Engineer: The target is a STAS-like domain-containing protein from Bacteroidales, possibly a single domain of it: MVFTIATDYSIVTGLRHCDVSECSGEDFYHKKLNQAFAEAYQEKDKLTLVLDGVLGGYTPSFLDEAIGNLVYDFGLKTVKQYLEIVSRRESQWLVLINERTYPTWEERRKNGNKPMVTDNHPAWYRLTDEGLVCKVWLQK

The starting design is a minibinder of 77 residues: NDEKEIIAILLIIEIKILIEELKQDNLSPDEREELIQLFKKAIKILRKALREMNGGDDDDDDFDFDDFFEEFERFFN

Predicted complex (target, then binder):
């Protein structure tokens, strides 16, 4: 299963949160990435997330928020099992994600340090001991 | 060609969006720096696309991004 940010979400991306950018990492996670990953997980398929094609590239905060929330809701082991990130023109994003986002957000998840939401979002998936549960986990 | 023209139009739109985001008064220093780097990259790509549409000039980029950015920063700060 392939998700290309530039064509399936937006060719222009912004900062971390919805209160400063329309196409924020928070917005991307809740509008697209969560559902796409949950579908791949349910079907026992990999989600291939293609970063190439966004003109001008990304802010580090955008990628950190989007991938970080995924780690928070599913756990790092599951994310690494079902997510493949492709960034051929800008390999620095793979370094950022693997060396900072993954370990930082797994620690955050283990400590119960909830993500910040700056907008109200429809229900999204979280992997619990009882399996995937879709609800509004956090409110603005 | 058509592809490069489309890319240039999209980069102009991105630059306009970045300018509006930079006008916000609640940006942290880190957020502002991230937007500035994204803006610099968008300008660089746009300039390259425009040169290639006009037949390509390999003489380098005499365009002074630091001067352009400094004037832009004064205008929007």
């Amino acid at each position: 299963m392939v998700f290309t940010i530039a064509t399936d979400y937006s060719i222009v991306t912004g900062l971390r949160h919805c209160d400063v950018s329309e196409c924020s990492g928070e917005d991307f996670y809740h509008k697209k990435l969560n559902q796409a990953f949950a579908e791949a997980y349910q079907e026992k398929d990999k989600l291939t997330l293609v970063l190439d094609g966004v003109l001008g590239g990304y802010t580090p905060s955008f990628l950190d928020e989007a991938i970080g929330n995924l780690v928070y809701d599913f756990g790092l082991k599951t994310v690494k099992q079902y997510l493949e990130i492709v960034s051929r023109r800008e390999s620095q994003w793979l370094v950022l994600i693997n060396e900072r986002t993954y370990p930082t957000w797994e620690e955050r998840r283990k400590n119960g340090n909830k993500p910040m939401v700056t907008d109200n979002h429809p229900a999204w998936y979280r992997l619990t001991d009882e399996g995937l549960v879709c609800k509004v986990w956090l409110q603005k | 060609n058509d592809e490069k023209e489309i890319i240039a139009i999209l980069l102009i739109i991105e630059i306009k969006i970045l300018i509006e985001e930079l006008k916000q008064d609640n940006l942290s220093p880190d957020e502002r720096e991230e937007l500035i780097q994204l803006f610099k990259k968008a300008i660089k790509i746009l300039r390259k696309a425009l040169r290639e549409m006009n037949g390509g000039d390999d003489d380098d980029d005499d365009f002074d991004f630091d001067d352009f950015f400094e004037e832009f920063e004064r205008f929007f700060n």

Where do they meet?

Analyst: Mostly on target loops, at I11 to L15, D19 to E22 and L55 to T59, along with the helical residues P60 and S61. The binder covers this site with its first two helices and the loop between them. Every structure and outcome here, however believable, is computed rather than measured.

Engineer: With the starting design as the reference, what does L to I at binder position 11 do?

Analyst: Binder L11, in helix 1, only grazes target L55. The mutant ranks far worse and has no reliably predicted pose. So light a contact does not explain the drop, though isoleucine branches closer to the backbone and may fit the helix less well.

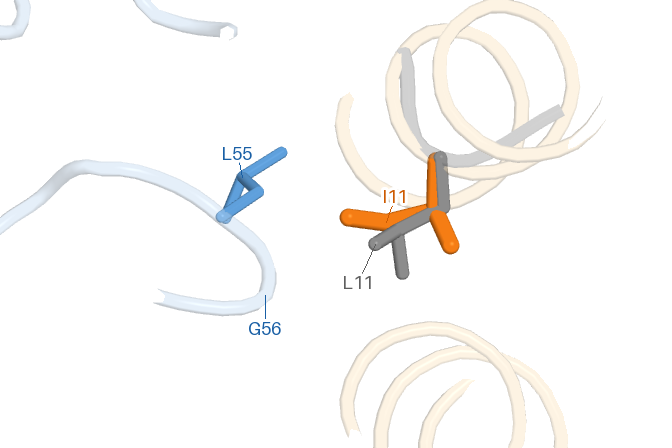
L to I at binder position 11 near target L55 and G56, with the old side chain gray, the new one orange and target residues blue. In every panel, a dashed line is a polar contact in that particular model; the text goes by what most predictions agree on, which may be fewer bonds.

Engineer: What about D to I at position 58?

Analyst: Binder D58 lies in a loop and has no lasting contact with the target. The ranking is essentially unchanged. Isoleucine finds no partner either, so the added hydrophobic surface probably has nothing to offer the interface. The change is not kept.

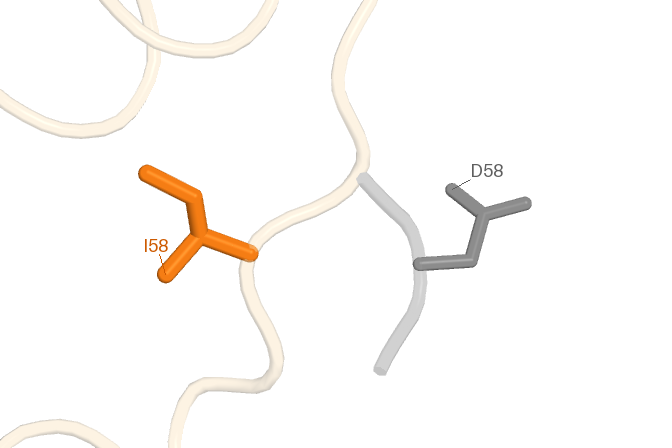
D to I at binder position 58, with no target residue near enough to show.

Engineer: And E to P at position 31?

Analyst: Binder E31, in helix 2, rests against target L15. With proline the design ranks far worse, and its placement on the target becomes uncertain. Losing the glutamate side chain may be enough to cause this, and proline, which lacks a backbone NH, can also disturb a helix.

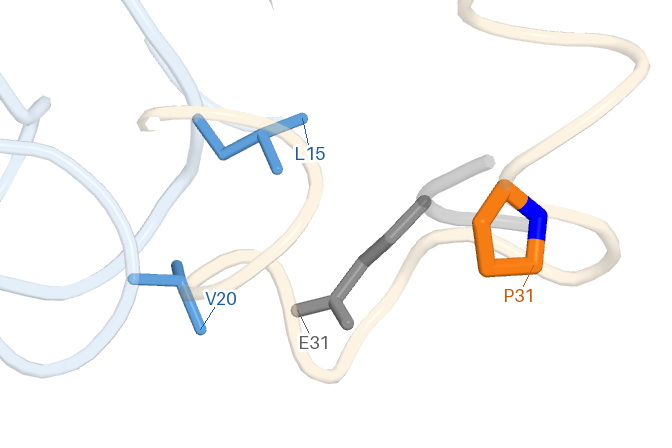
E to P at binder position 31, beside target L15 and V20.

Engineer: How does E to V at position 31 fare?

Analyst: It replaces the same glutamate against target L15, and it too ranks far worse. No dependable complex emerges. Valine is hydrophobic, which might seem to suit a leucine neighbor, but it is short and uncharged, so it may lack the reach or polarity needed here.

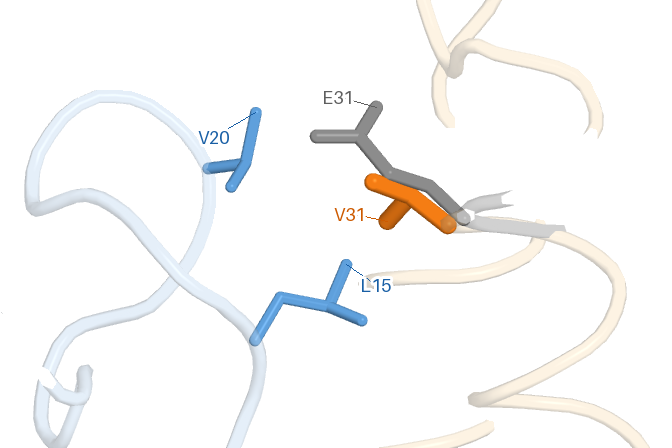
E to V at binder position 31, with target L15 and V20.

Engineer: And E to Q at position 31?

Analyst: Here the residue lying on target L15 keeps nearly the same size and shape. The mutant ranks far worse, again without a trustworthy pose. Glutamine suits helices and differs mainly in being neutral, which suggests that the negative charge matters. The contact with L15 does not explain why.

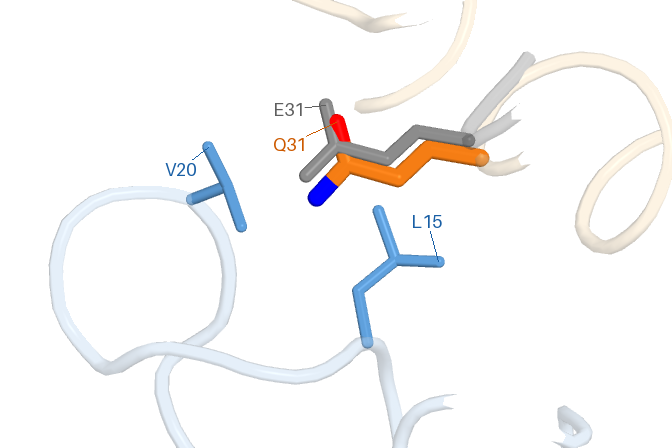
E to Q at binder position 31, next to target L15 and V20.

Engineer: What happens with Q to R at position 24?

Analyst: Binder Q24 sits in the loop between helices 1 and 2, where it touches target V20 and hydrogen bonds to its backbone. Arginine ranks worse, and its contacts cannot be assigned with confidence. Its large, charged end group may be hard to accommodate beside a valine.

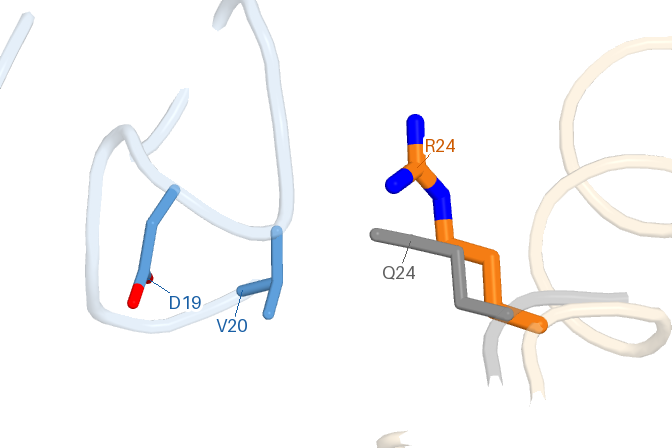
Q to R at binder position 24, near target D19 and V20.

Engineer: What about L to N at position 35?

Analyst: Binder L35, in helix 2, makes a leucine-to-leucine contact with target L15. This mutant ranks far worse than the reference. No clear binding mode is predicted. Asparagine is polar and less favorable in helices, so it probably spoils the hydrophobic patch that receives L15.

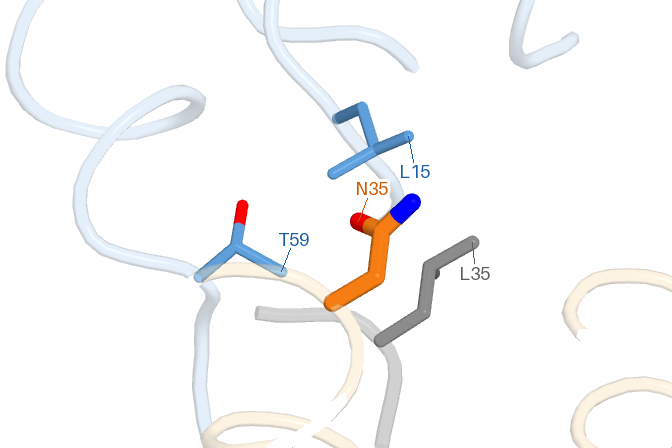
L to N at binder position 35, with target L15 and T59.

Engineer: And Q to Y at position 24?

Analyst: This replaces the glutamine that leans on target V20 and bonds to its backbone. The design ranks worse, with no settled pose. A plausible reading is that a broad, rigid ring fits this spot less well than a slim, flexible chain.

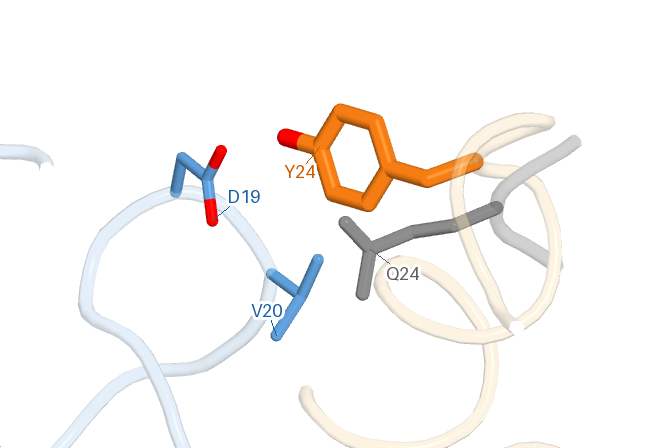
Q to Y at binder position 24, beside target D19 and V20.

Engineer: How about Q to M at position 24?

Analyst: The same packing and hydrogen bond with target V20 are at stake. The mutant ranks about level with the reference. Methionine still lies against V20 but makes no hydrogen bond, which suggests that the bond is dispensable if a slender side chain supplies the packing. The reference keeps Q24.

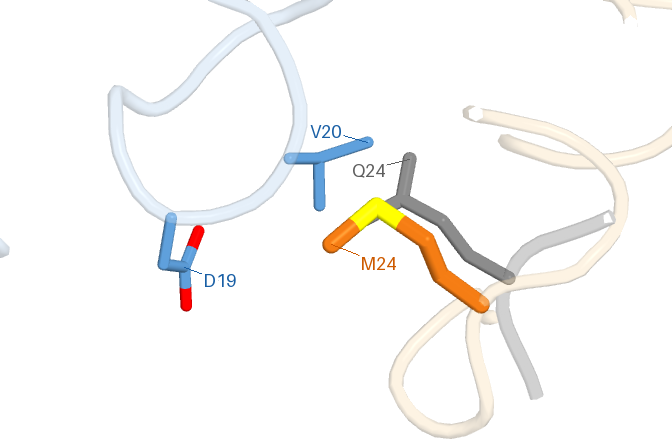
Q to M at binder position 24, with target D19 and V20.

Engineer: What does E to H at position 14 do?

Analyst: Binder E14, in helix 1, sits against target V12. Histidine ranks better, and this mutant becomes the reference. H14 keeps the V12 contact while the surroundings shift. Binder I17 now meets target E22, binder E21 trades its hydrogen bond with target S21 for one with the E22 backbone, and binder L38 moves from target G56 to G14. A mostly neutral ring may suit valine better than a carboxylate does, though the gain could also come from those wider adjustments.

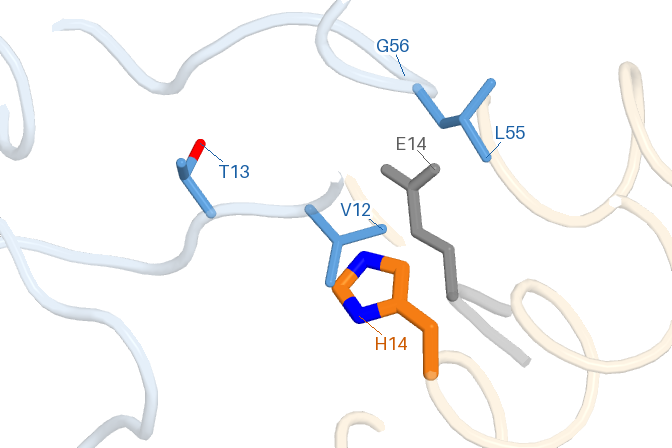
E to H at binder position 14, among target V12, T13, L55 and G56.

Engineer: On that reference, what about L to F at position 10?

Analyst: Binder L10, in helix 1, touched target L55 in the starting design and now contacts target I11. Phenylalanine ranks far worse and leaves the binder without a credible placement. Both side chains are hydrophobic, so the likely problem is a ring too large for the space.

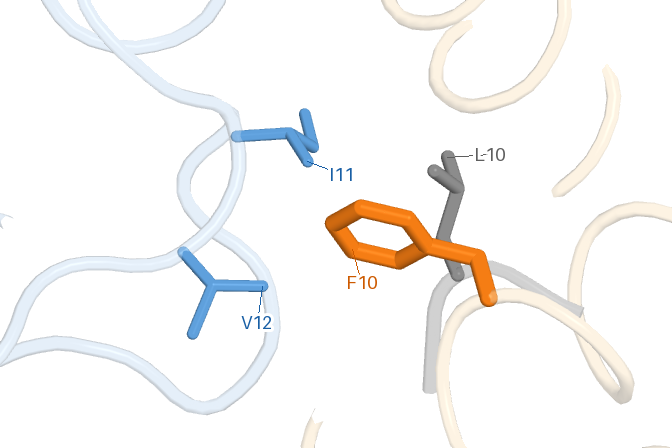
L to F at binder position 10, near target I11 and V12.

Engineer: And K to R at position 41?

Analyst: Binder K41, in helix 2, rests on target G56 in the reference. The mutant ranks better, so R41 is carried forward with H14. Arginine retains that contact and adds hydrogen bonds to the backbone of target G56 and Y58. Its guanidinium group can donate in several directions, which probably suits the exposed carbonyls of this glycine-containing loop.

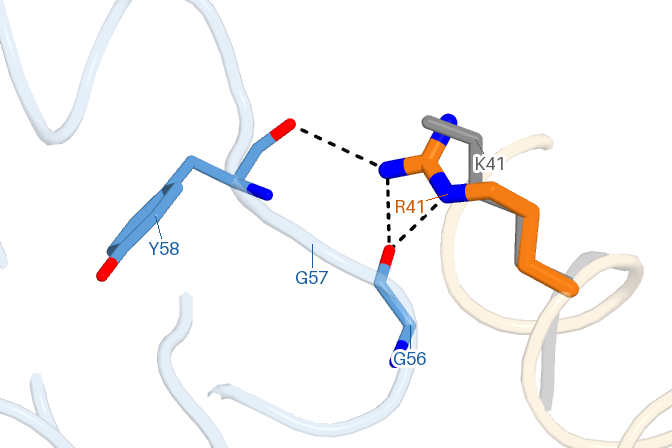
K to R at binder position 41, alongside target G56, G57 and Y58.

Engineer: How does L to I at position 10 fare?

Analyst: Binder L10 still lies against target I11. With isoleucine the design ranks better, and I10 joins H14 and R41 in the reference. Its partner remains target I11, so the contacts alone do not account for the gain. The same volume, branched differently, may simply fit more snugly.

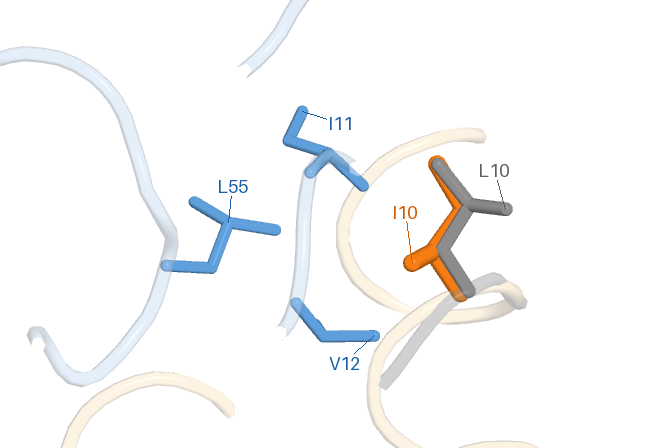
L to I at binder position 10, with target I11, V12 and L55.

Engineer: What about D to Q at position 30?

Analyst: Binder D30 is in helix 2 and has no consistent partner on the target. The ranking hardly moves. Glutamine does form a hydrogen bond with target S61, but such a bond may do little more than replace bonds to water. The reference retains D30.

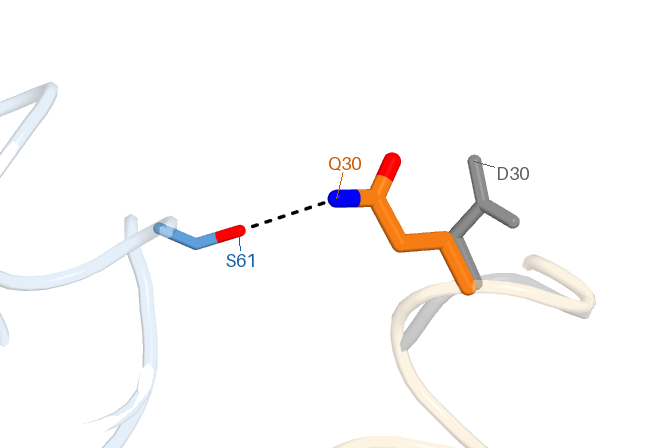
D to Q at binder position 30, near target S61.

Engineer: And E to Y at position 31?

Analyst: In the current reference, binder E31 touches both target L15 and V20. Tyrosine ranks far worse, and no convincing complex is predicted. Its bulk may contribute, but proline, valine, glutamine and tyrosine all remove the carboxylate, which is the simplest inference for their shared result.

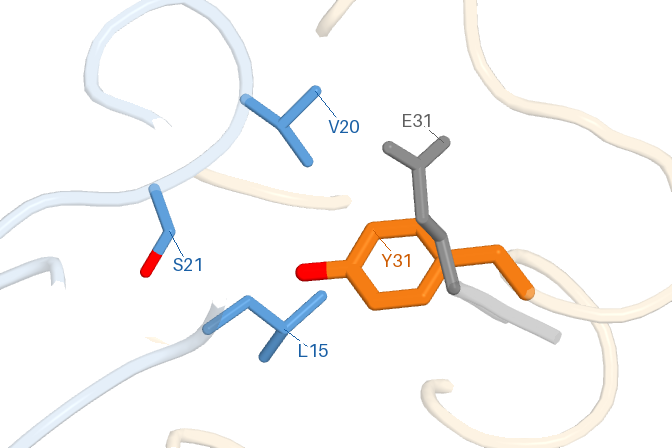
E to Y at binder position 31, beside target L15, V20 and S21.

Engineer: What does D to A at position 57 do?

Analyst: Binder D57 is a loop residue that does not engage the target in any stable way. Mutant and reference rank about equally, and the change is not adopted. Alanine is just as uninvolved, so this charge appears to matter little to the interface.

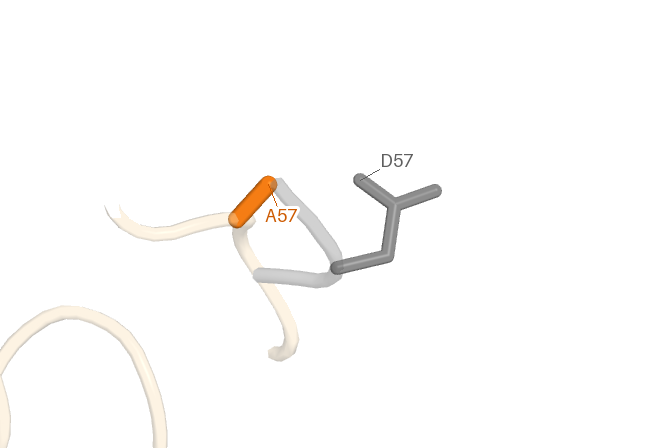
D to A at binder position 57, with no target residue close enough to draw.

Engineer: How about L to Y at position 38?

Analyst: Binder L38, in helix 2, nestles against target G14 and T59. The mutant ranks far worse, with its pose left in doubt. Packing against glycine brings a side chain right up to the target backbone, which probably leaves little room for a longer ring with a hydroxyl.

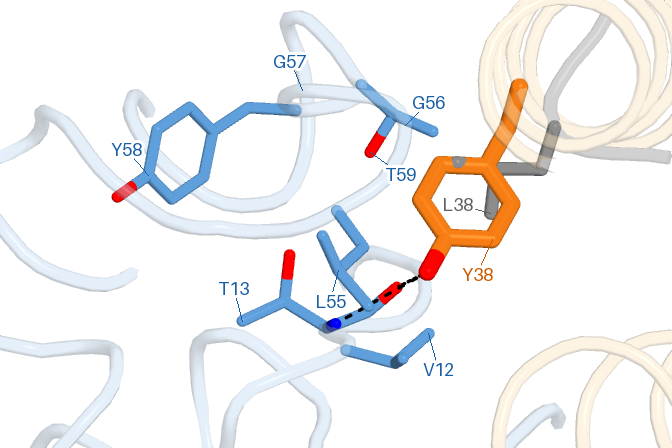
L to Y at binder position 38, among target V12, T13 and L55 to T59.

Engineer: And D to E at position 62?

Analyst: Binder D62 sits in a loop with no persistent target contact. The design ranks much as before. Glutamate keeps the charge and its extra length gains no steady contact, so the interface is presumably unaffected. D62 stays.

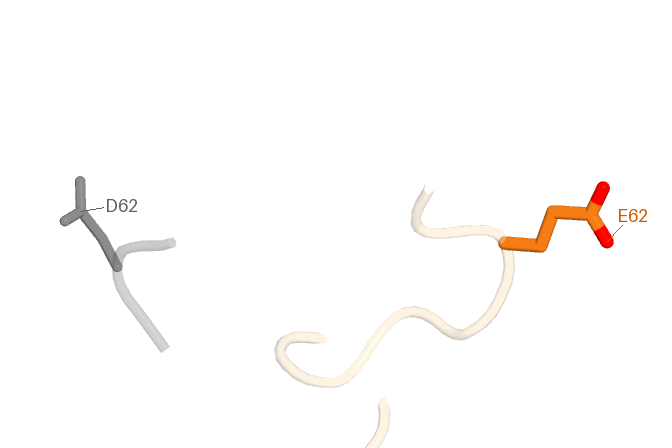
D to E at binder position 62, with no target residue within drawing range.

Engineer: Which design comes out best overall?

Analyst: The one combining L to I at position 10, E to H at position 14 and K to R at position 41. It ranks far better than the start, and its interface is predicted with confidence. Its sequence is: NDEKEIIAIILIIHIKILIEELKQDNLSPDEREELIQLFKRAIKILRKALREMNGGDDDDDDFDFDDFFEEFERFFN

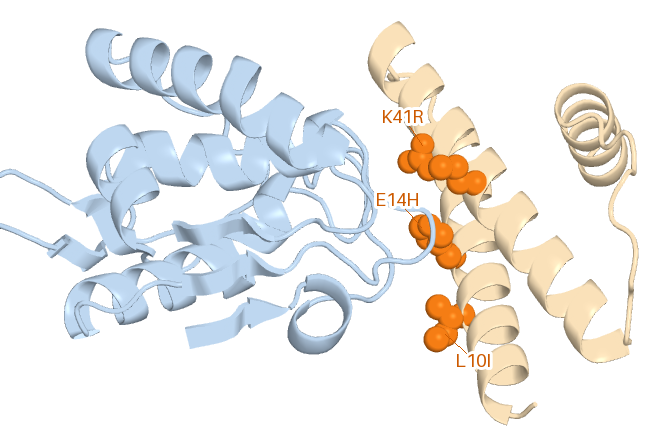
The whole final complex, with the target pale blue, the binder pale orange and the side chains that differ from the start as orange spheres.

Engineer: So what does this target want from a binder?

Analyst: The predictions favor closely fitted side chains on its hydrophobic loop residues, together with hydrogen bonds to its backbone. In binder helix 1, I7 and L11 meet target L55, I10 meets target I11, and H14 meets target V12. Shape matters, since isoleucine is preferred at position 10 and leucine at 11, and histidine outranks glutamate at 14. Binder I17 and E21 cover the stretch at target S21 and E22, while position 24 takes a slim, flexible glutamine or methionine against target V20.

In binder helix 2, they favor glutamate at 31 against target L15 and V20, leucine at 35 against L15, leucine at 38 against G14 and T59, and arginine at 41 for the backbone of G56 and Y58. Binder E34 touches target L15 and T59 and hydrogen bonds to S61, though no mutant tests its importance.

On the binder, the predictions argue against large aromatic rings at 10, 24, 31 and 38, arginine at 24, asparagine at 35, and giving up E31, even for glutamine. The changes at loop positions 57, 58 and 62 make little difference, and position 30 shows that an extra hydrogen bond need not improve predicted binding.